A binder to this site on an ATP-dependent zinc protease from a Gammaproteobacteria bacterium faced a mixed surface of strands and loops, where nonpolar side chains lay among acids and arginines. The chemical problem was to cover the nonpolar groups without stranding the charges away from water.

Target sequence: MPRMLVACIVSALAATTWAKPRVLGWLEWAWLEPGHIRLKAKLDTGAKTSSIDADQITLFERDDEQWVRFRVPLSRRPDDTTHAEDVFYELPLAGRKKIKDHVLEPAKRYVVEMALCIGGRTFTTPVTLADRSRFNYPLLLGRVALQGRMMVDPAQKYTADRTCARPKKAPAPKTGDDTP

Starting binder, a helical miniprotein of 64 residues: MLEYLKDYVENKSDEELEEYGKVLFEFMKKTRFSKEFDRQFDKFKDAGMTADDFVAELKKYKRQ

Backbone model:
């Protein structure tokens, strides 16, 4: 719930919703909650929905609702996160997506709502769990996550490191081709 | 309190802390993460805290 401090005047009935989208780069650090887990996120206006690198995905029931337990395999991506250990989440199932690449057998991907902070904005958004370790970045944010919140500048990267975490004091050491 | 909250508070306006705290608190009510996190959050739930109470706690760290 944002603090809407704008007082309405008779002539300003619709003008109080001007919240300008923050302009971010095509590649940014994002923070997953809980745990404030920092990982690289591709901001992809060509994708409708968001996805996250996940495996060990198990559907289960809690309190007469379906839930999903899954692992985010951060240990396989030391350059794309500051968290050295794999992280597990248990979240309510929010939906399912069919996979059209059915070489072996039909597969479904689960959708969960995840909370994240990026670019000074904190929100929940649907995220598809993708069991594919070959993606370049562990988190992809699509138009559902971006619309009304962010604009993407394809010429920029890492424009908002301070907005969800304390700024680093020293320059980061070289970490391969993804230097901050 | 959780370590990452200290990292968040340093650079935030009151409006940003309100947004973050409310979203995080409501999300945490439905999330399982680690034994230590779950135990700490259960203390908030046991105390009957609201999202506004959680935001107030975050703002205390801002004054440190």
């Amino acid at each position: 719930m944002p603090r809407m401090l704008v007082a309405c005047i008779v002539s300003a009935l619709a003008a109080t919703t001007w919240a300008k989208p923050r302009v971010l780069g095509w590649l940014e650090w994002a923070w997953l909650e809980p745990g404030h887990i920092r990982l690289k996120a591709k901001l992809d206006t060509g994708a409708k929905t968001s996805s996250i690198d996940a495996d060990q995905i198990t559907l289960f029931e809690r309190d007469d609702e379906q839930w999903v337990r899954f692992r985010v395999p951060l240990s396989r991506r030391p350059d794309d996160t500051t968290h050295a250990e794999d992280v597990f989440y248990e979240l309510p199932l929010a939906g399912r997506k069919k996979i059209k690449d059915h070489v072996l057998e039909p597969a479904k991907r689960y959708v969960v709502e995840m909370a994240l902070c990026i670019g000074g904005r904190t929100f929940t958004t649907p995220v598809t769990l993708a069991d594919r370790s070959r993606f370049n970045y562990p988190l992809l944010l699509g138009r559902v996550a971006l619309q009304g919140r962010m604009m993407v500048d394809p010429a920029q990267k890492y424009t908002a490191d301070r907005t969800c975490a304390r700024p680093k004091k020293a320059p980061a050491p070289k970490t391969g081709d993804d230097t901050p | 309190m959780l370590e990452y909250l200290k990292d968040y508070v340093e650079n935030k306006s009151d409006e940003e802390l309100e947004e973050y705290g409310k979203v995080l608190f409501e999300f945490m009510k439905k999330t399982r993460f680690s034994k230590e996190f779950d135990r700490q959050f259960d203390k908030f739930k046991d105390a009957g805290m609201t999202a506004d109470d959680f935001v107030a706690e975050l703002k205390k760290y801002k004054r440190q």

All structures and binding effects here were computed, not observed. Mutations were made in the binder, each time in the best version so far, called the working design.

## Mutant 1

With Glu15 to Pro and Thr31 to Lys, predicted affinity was far lower than the starting design's. No reliable pose emerged. Thr31 had rested on target Pro34 and Leu91, plausibly poor surroundings for a charge. Glu15 had no steady contact, but proline could have disturbed helix 2.

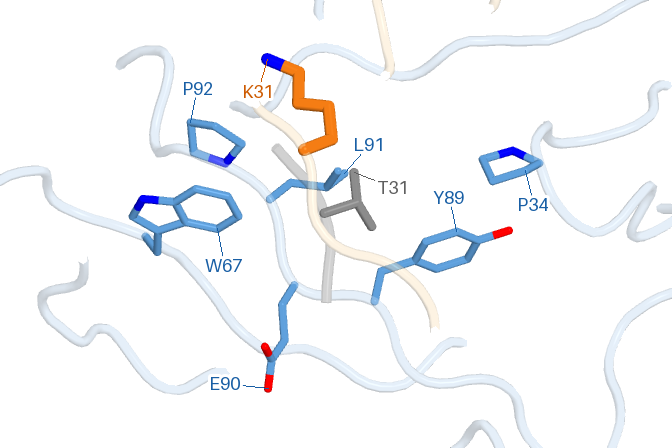
Thr31 to Lys near target Pro34 and Leu91, with the old side chain gray, the new one orange and target residues blue. Here and below, any dashes link polar atoms that lie close in one sampled model; some don't hold up in repeat predictions, and the text doesn't count them.

## Mutant 2

Asp7 to Gln and Lys12 to Ile left the modelled binding about the same. Either residue at position 7 only grazed target Arg166. Isoleucine lost Lys12's hydrogen bond to the backbone of target Thr163, suggesting that this bond was dispensable.

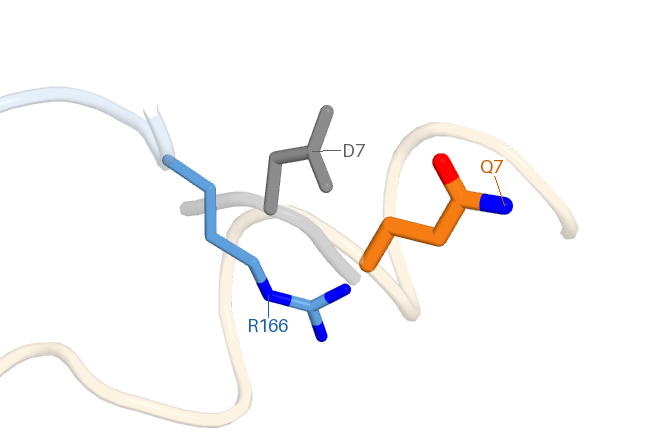
Asp7 to Gln beside target Arg166.

## Mutant 3

Glu26 to Lys was predicted to make the binder stick more tightly, and was kept. Neither side chain in this helix 2 position held a steady target contact, so the effect was presumably indirect. Asp7 gained a salt bridge to target Arg166, and Lys30 settled against target Pro92.

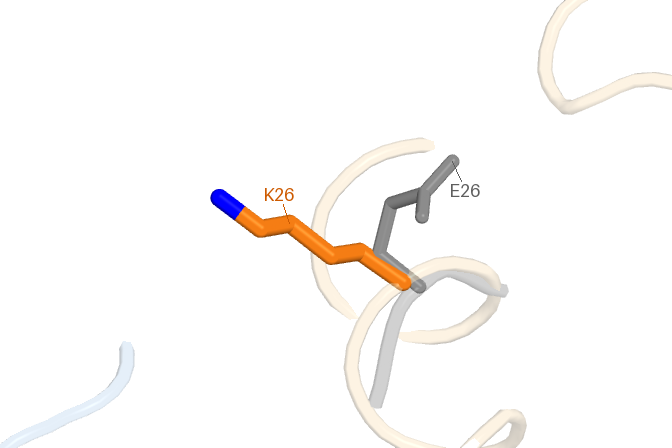
Glu26 to Lys, with no target residue close enough to draw.

## Mutant 4

Under Asp7 to Phe, Tyr8 to His, Glu19 to Asp and Phe33 to Ile, expected affinity fell sharply. The pose became uncertain. The mutations disturbed salt bridges from Asp7 and Glu19 to target Arg166 and Arg121, Tyr8's packing, and Phe33's seat on target Pro34, Gly35, Val87 and Tyr89. None could be blamed alone.

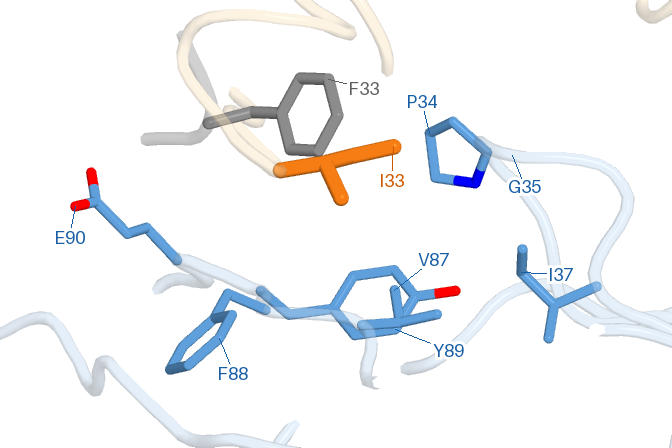
Phe33 to Ile near target Pro34, Gly35, Val87 and Tyr89.

## Mutant 5

With Asn11 to Asp and Lys12 to Tyr, computed binding held roughly steady. Tyr12 lay against target Cys164 and hydrogen-bonded to its backbone. Position 11 left target Pro167, however, and Tyr4 and Asp7 lost contacts, perhaps cancelling the gain.

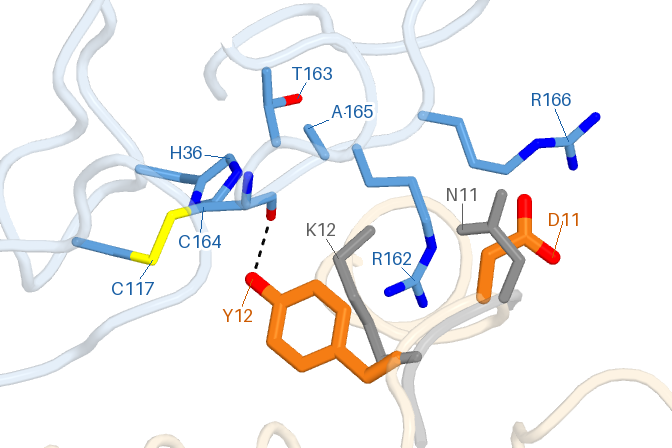
Lys12 to Tyr and Asn11 to Asp near target Arg162, Cys164 and Arg166.

## Mutant 6

The mutant bearing Glu10 to Lys and Thr50 to Ser had higher predicted affinity and became the working design. Lys10 touched target Pro167 as glutamate had, and loop position 50 stayed off the interface. The contacts did not explain the gain.

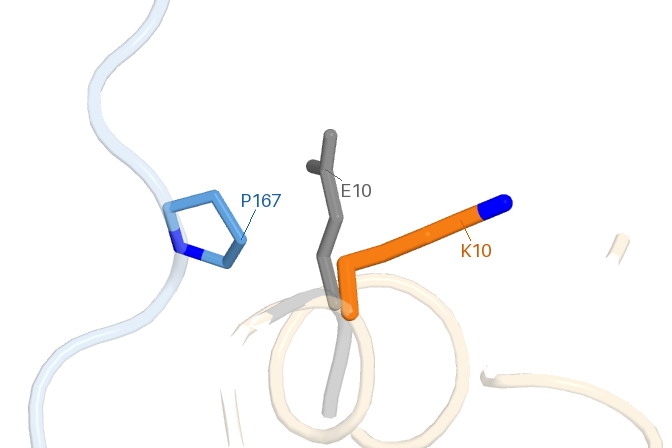
Glu10 to Lys beside target Pro167.

## Mutant 7

Phe37 to Tyr and Tyr61 to Leu gave much poorer modelled binding. Position 37, in helix 3, still met target Pro34, but Tyr4 lost its hydrogen bond to the backbone of target Gly35. Position 61 had no steady target contact, so any harm there might have come through the fold.

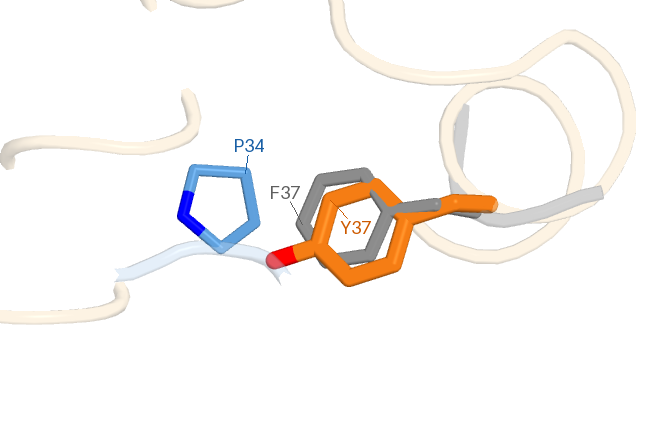
Phe37 to Tyr against target Pro34.

## Mutant 8

Phe37 to Tyr with Asp38 to Thr was predicted to loosen the binder's hold greatly. No dependable pose remained. Phe37 had touched target Pro34, while Asp38 had no steady partner on the target. Threonine's branched side chain may have strained helix 3.

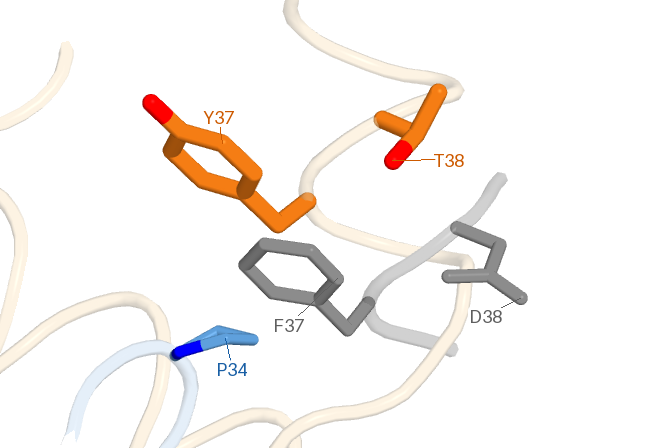
Phe37 to Tyr and Asp38 to Thr near target Pro34, with the mutant laid onto the earlier design's pose.

## Mutant 9

Under Val23 to Ile and Leu24 to Phe, computed affinity dropped steeply. Position 23 still met target Thr122 and Phe123, and position 24 target Glu33, but Glu19 no longer packed against target Thr122. The larger side chains may have nudged helix 2 out of a close fit.

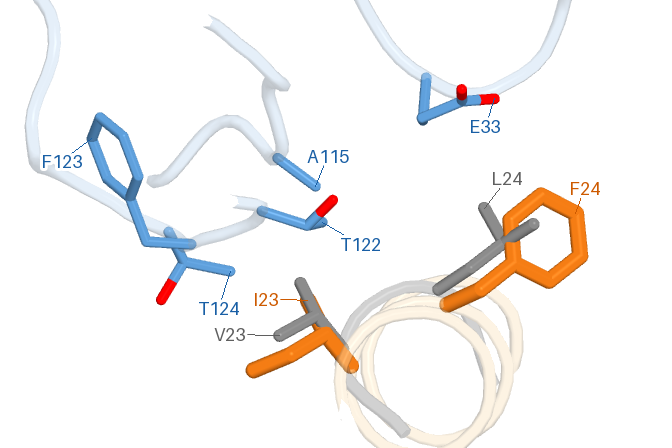
Val23 to Ile and Leu24 to Phe near target Glu33, Thr122 and Phe123.

## Mutant 10

With Thr31 to Asn and Arg32 to Tyr, predicted binding weakened greatly. Tyr32 kept the backbone hydrogen bond to target Glu90 and removed a like-charge approach to target Arg62. Asn31 retained target Leu91 but lost target Pro34, perhaps for want of threonine's methyl group.

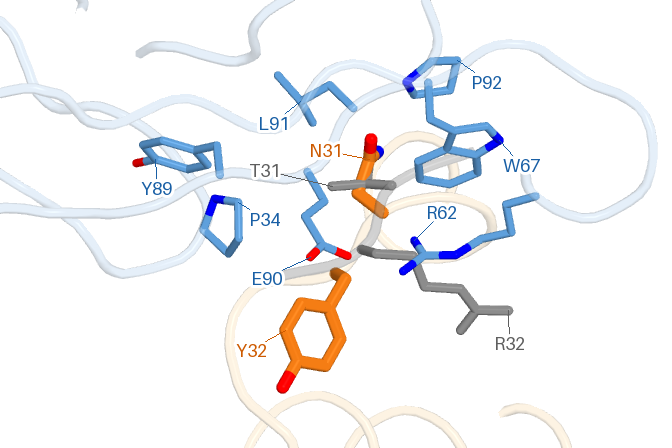
Arg32 to Tyr and Thr31 to Asn near target Pro34, Arg62, Glu90 and Leu91.

## Mutant 11

Tyr4 to Asn with Phe33 to Tyr had far lower expected affinity than the working design. Tyr4 had packed against target Gly35, His36 and Arg166 and hydrogen-bonded to target Glu33 and Gly35. The smaller asparagine made only a backbone hydrogen bond to target Arg166. Tyr33 kept its packing, though its hydroxyl may have been costly to bury.

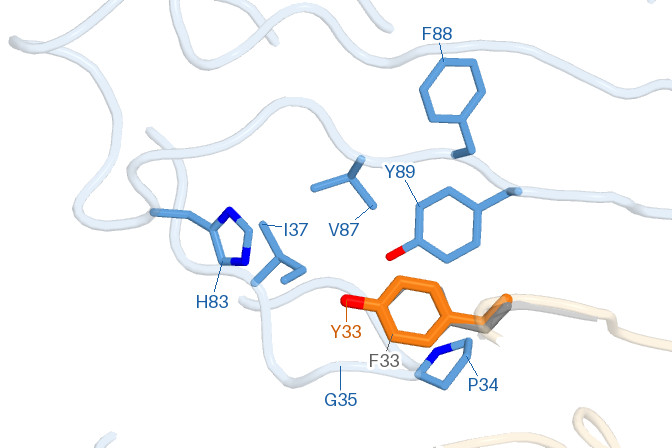
Phe33 to Tyr near target Pro34, Gly35, Val87 and Tyr89.

## Mutant 12

Tyr8 to Ile and Lys12 to Met improved the modelled binding, and both were carried forward. Ile8 kept only target His36 among tyrosine's partners, and Met12 gave up a hydrogen bond to the backbone of target Ala165. The benefit may have come from reseating, since Thr31 gained a hydrogen bond to the backbone of target Glu90, and Asp7 and Glu16 found new packing.

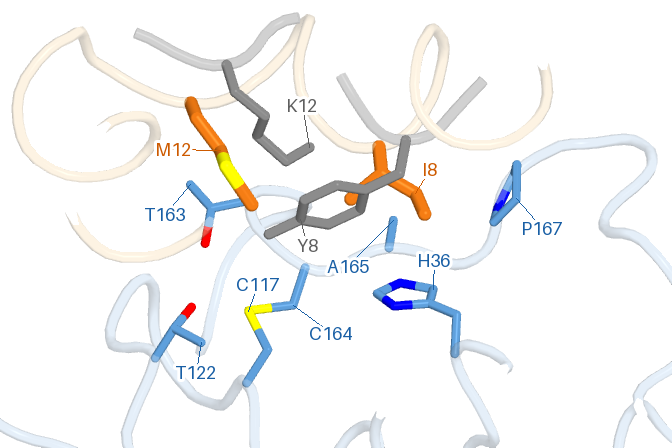
Tyr8 to Ile and Lys12 to Met near target His36, Cys117 and Thr163.

## Mutant 13

Ile8 back to Tyr, with Phe27 to Tyr, was predicted to make the binder stick less tightly. Tyr8 added packing on target Ala165 and Arg166. Tyr27, in helix 2, hydrogen-bonded to the backbones of target Glu33 and Glu113 but left target Pro34, and Thr31 lost its new bond. The added hydrogen bonds apparently did not repay the rearrangement.

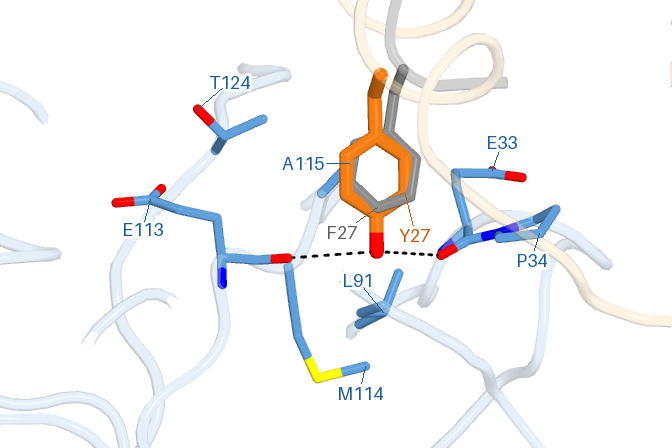
Phe27 to Tyr near target Glu33, Pro34 and Glu113.

## Mutant 14

Under Glu16 to Gln, Glu19 to Asp, Tyr20 to Glu and Phe33 to Lys, expected affinity plunged. The complex had no trustworthy pose. The glutamates had paired with target Arg22 and Arg121, and Tyr20 had hydrogen-bonded to target Glu33, which an acid would likely repel. Lys33 put a charge where a ring had covered nonpolar surface.

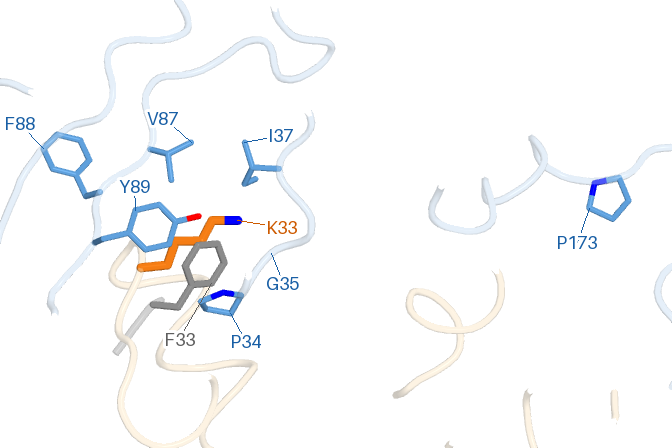
Phe33 to Lys near target Pro34, Val87 and Tyr89.

## Mutant 15

With Tyr4 to His, Asn11 to Ala, Glu16 to Lys and Phe33 to Tyr, computed binding weakened severely. His4 lost target His36, and Ala11 lost a hydrogen bond to the backbone of target Arg162. Lys16 replaced the salt bridge to target Arg22 with a probable repulsion, while Tyr33 kept most of its packing.

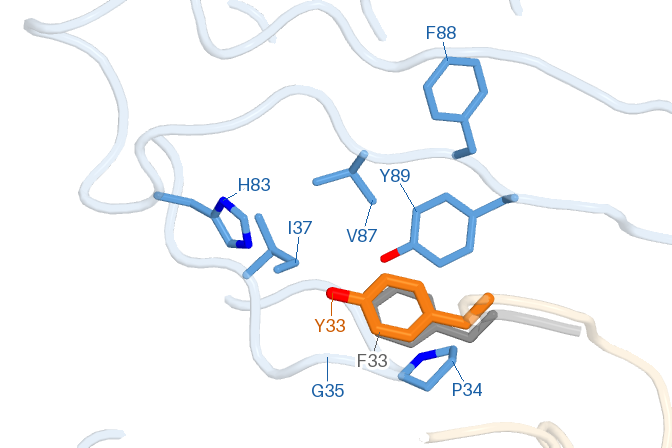
Phe33 to Tyr beside target Pro34, Ile37, Val87 and Tyr89.

## Mutant 16

The mutant combining Phe27 to Ala, Lys30 to Arg, Ser34 to Asn and Phe37 to Tyr had higher predicted affinity and was kept. Ala27 surrendered a broad contact, merely brushing target Ala115, and loop position 34 remained off the interface. Arg30 packed against target Pro92, Tyr37 covered target Pro34 and Gly35, and Thr31 gained target Tyr89 and Leu91. Removing the ring may have let the loop settle closer. Tyr37 was evidently tolerable in this setting, despite mutants 7 and 8.

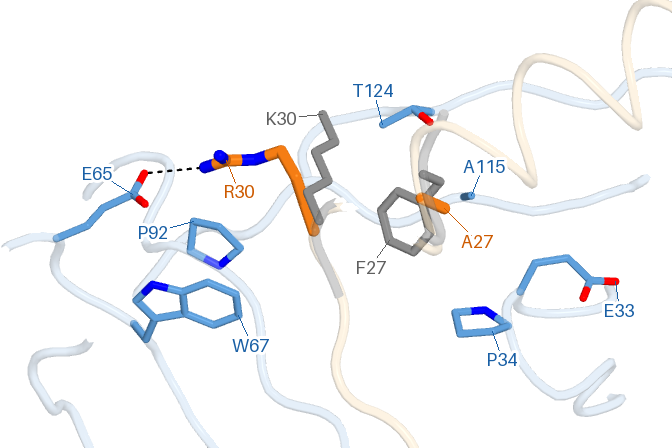
Phe27 to Ala and Lys30 to Arg near target Pro34, Pro92 and Ala115.

## What the predictions favored

Mutant 16 was the best design overall, with a confidently modelled interface and far stronger predicted binding than the start.

Final sequence: MLEYLKDIVKNMSDEELEEYGKVLFKAMKRTRFNKEYDRQFDKFKDAGMSADDFVAELKKYKRQ

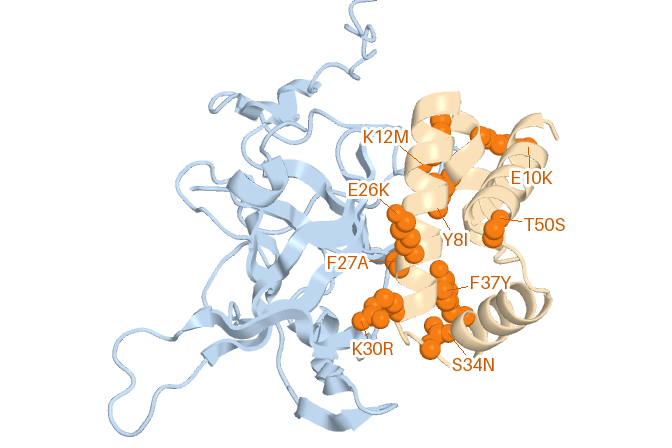
The final complex, with the target pale blue, the binder pale orange and side chains that differ from the start as orange spheres.

The predictions favored nonpolar cover around target Pro34, Gly35, Tyr89 and Leu91, supplied by binder Thr31, Phe33 and an aromatic residue at 37, with the backbone of position 32 bonded to target Glu90. Helix 2 suited glutamates at 16 and 19 facing target Arg22 and Arg121, Tyr20 bonded to target Glu33, and aliphatic residues of modest size at 23 and 24. In helix 1, Tyr4 and Ile8 covered target His36. Position 27 did not need its ring.

The changes to avoid appeared to be replacing Tyr4, Thr31 or Phe33, shortening Glu19, enlarging positions 23 and 24 together, and placing like charges opposite target Arg22 or Glu33. Each came with large predicted losses, although always in mutants with more than one mutation, so individual contributions remained inferences.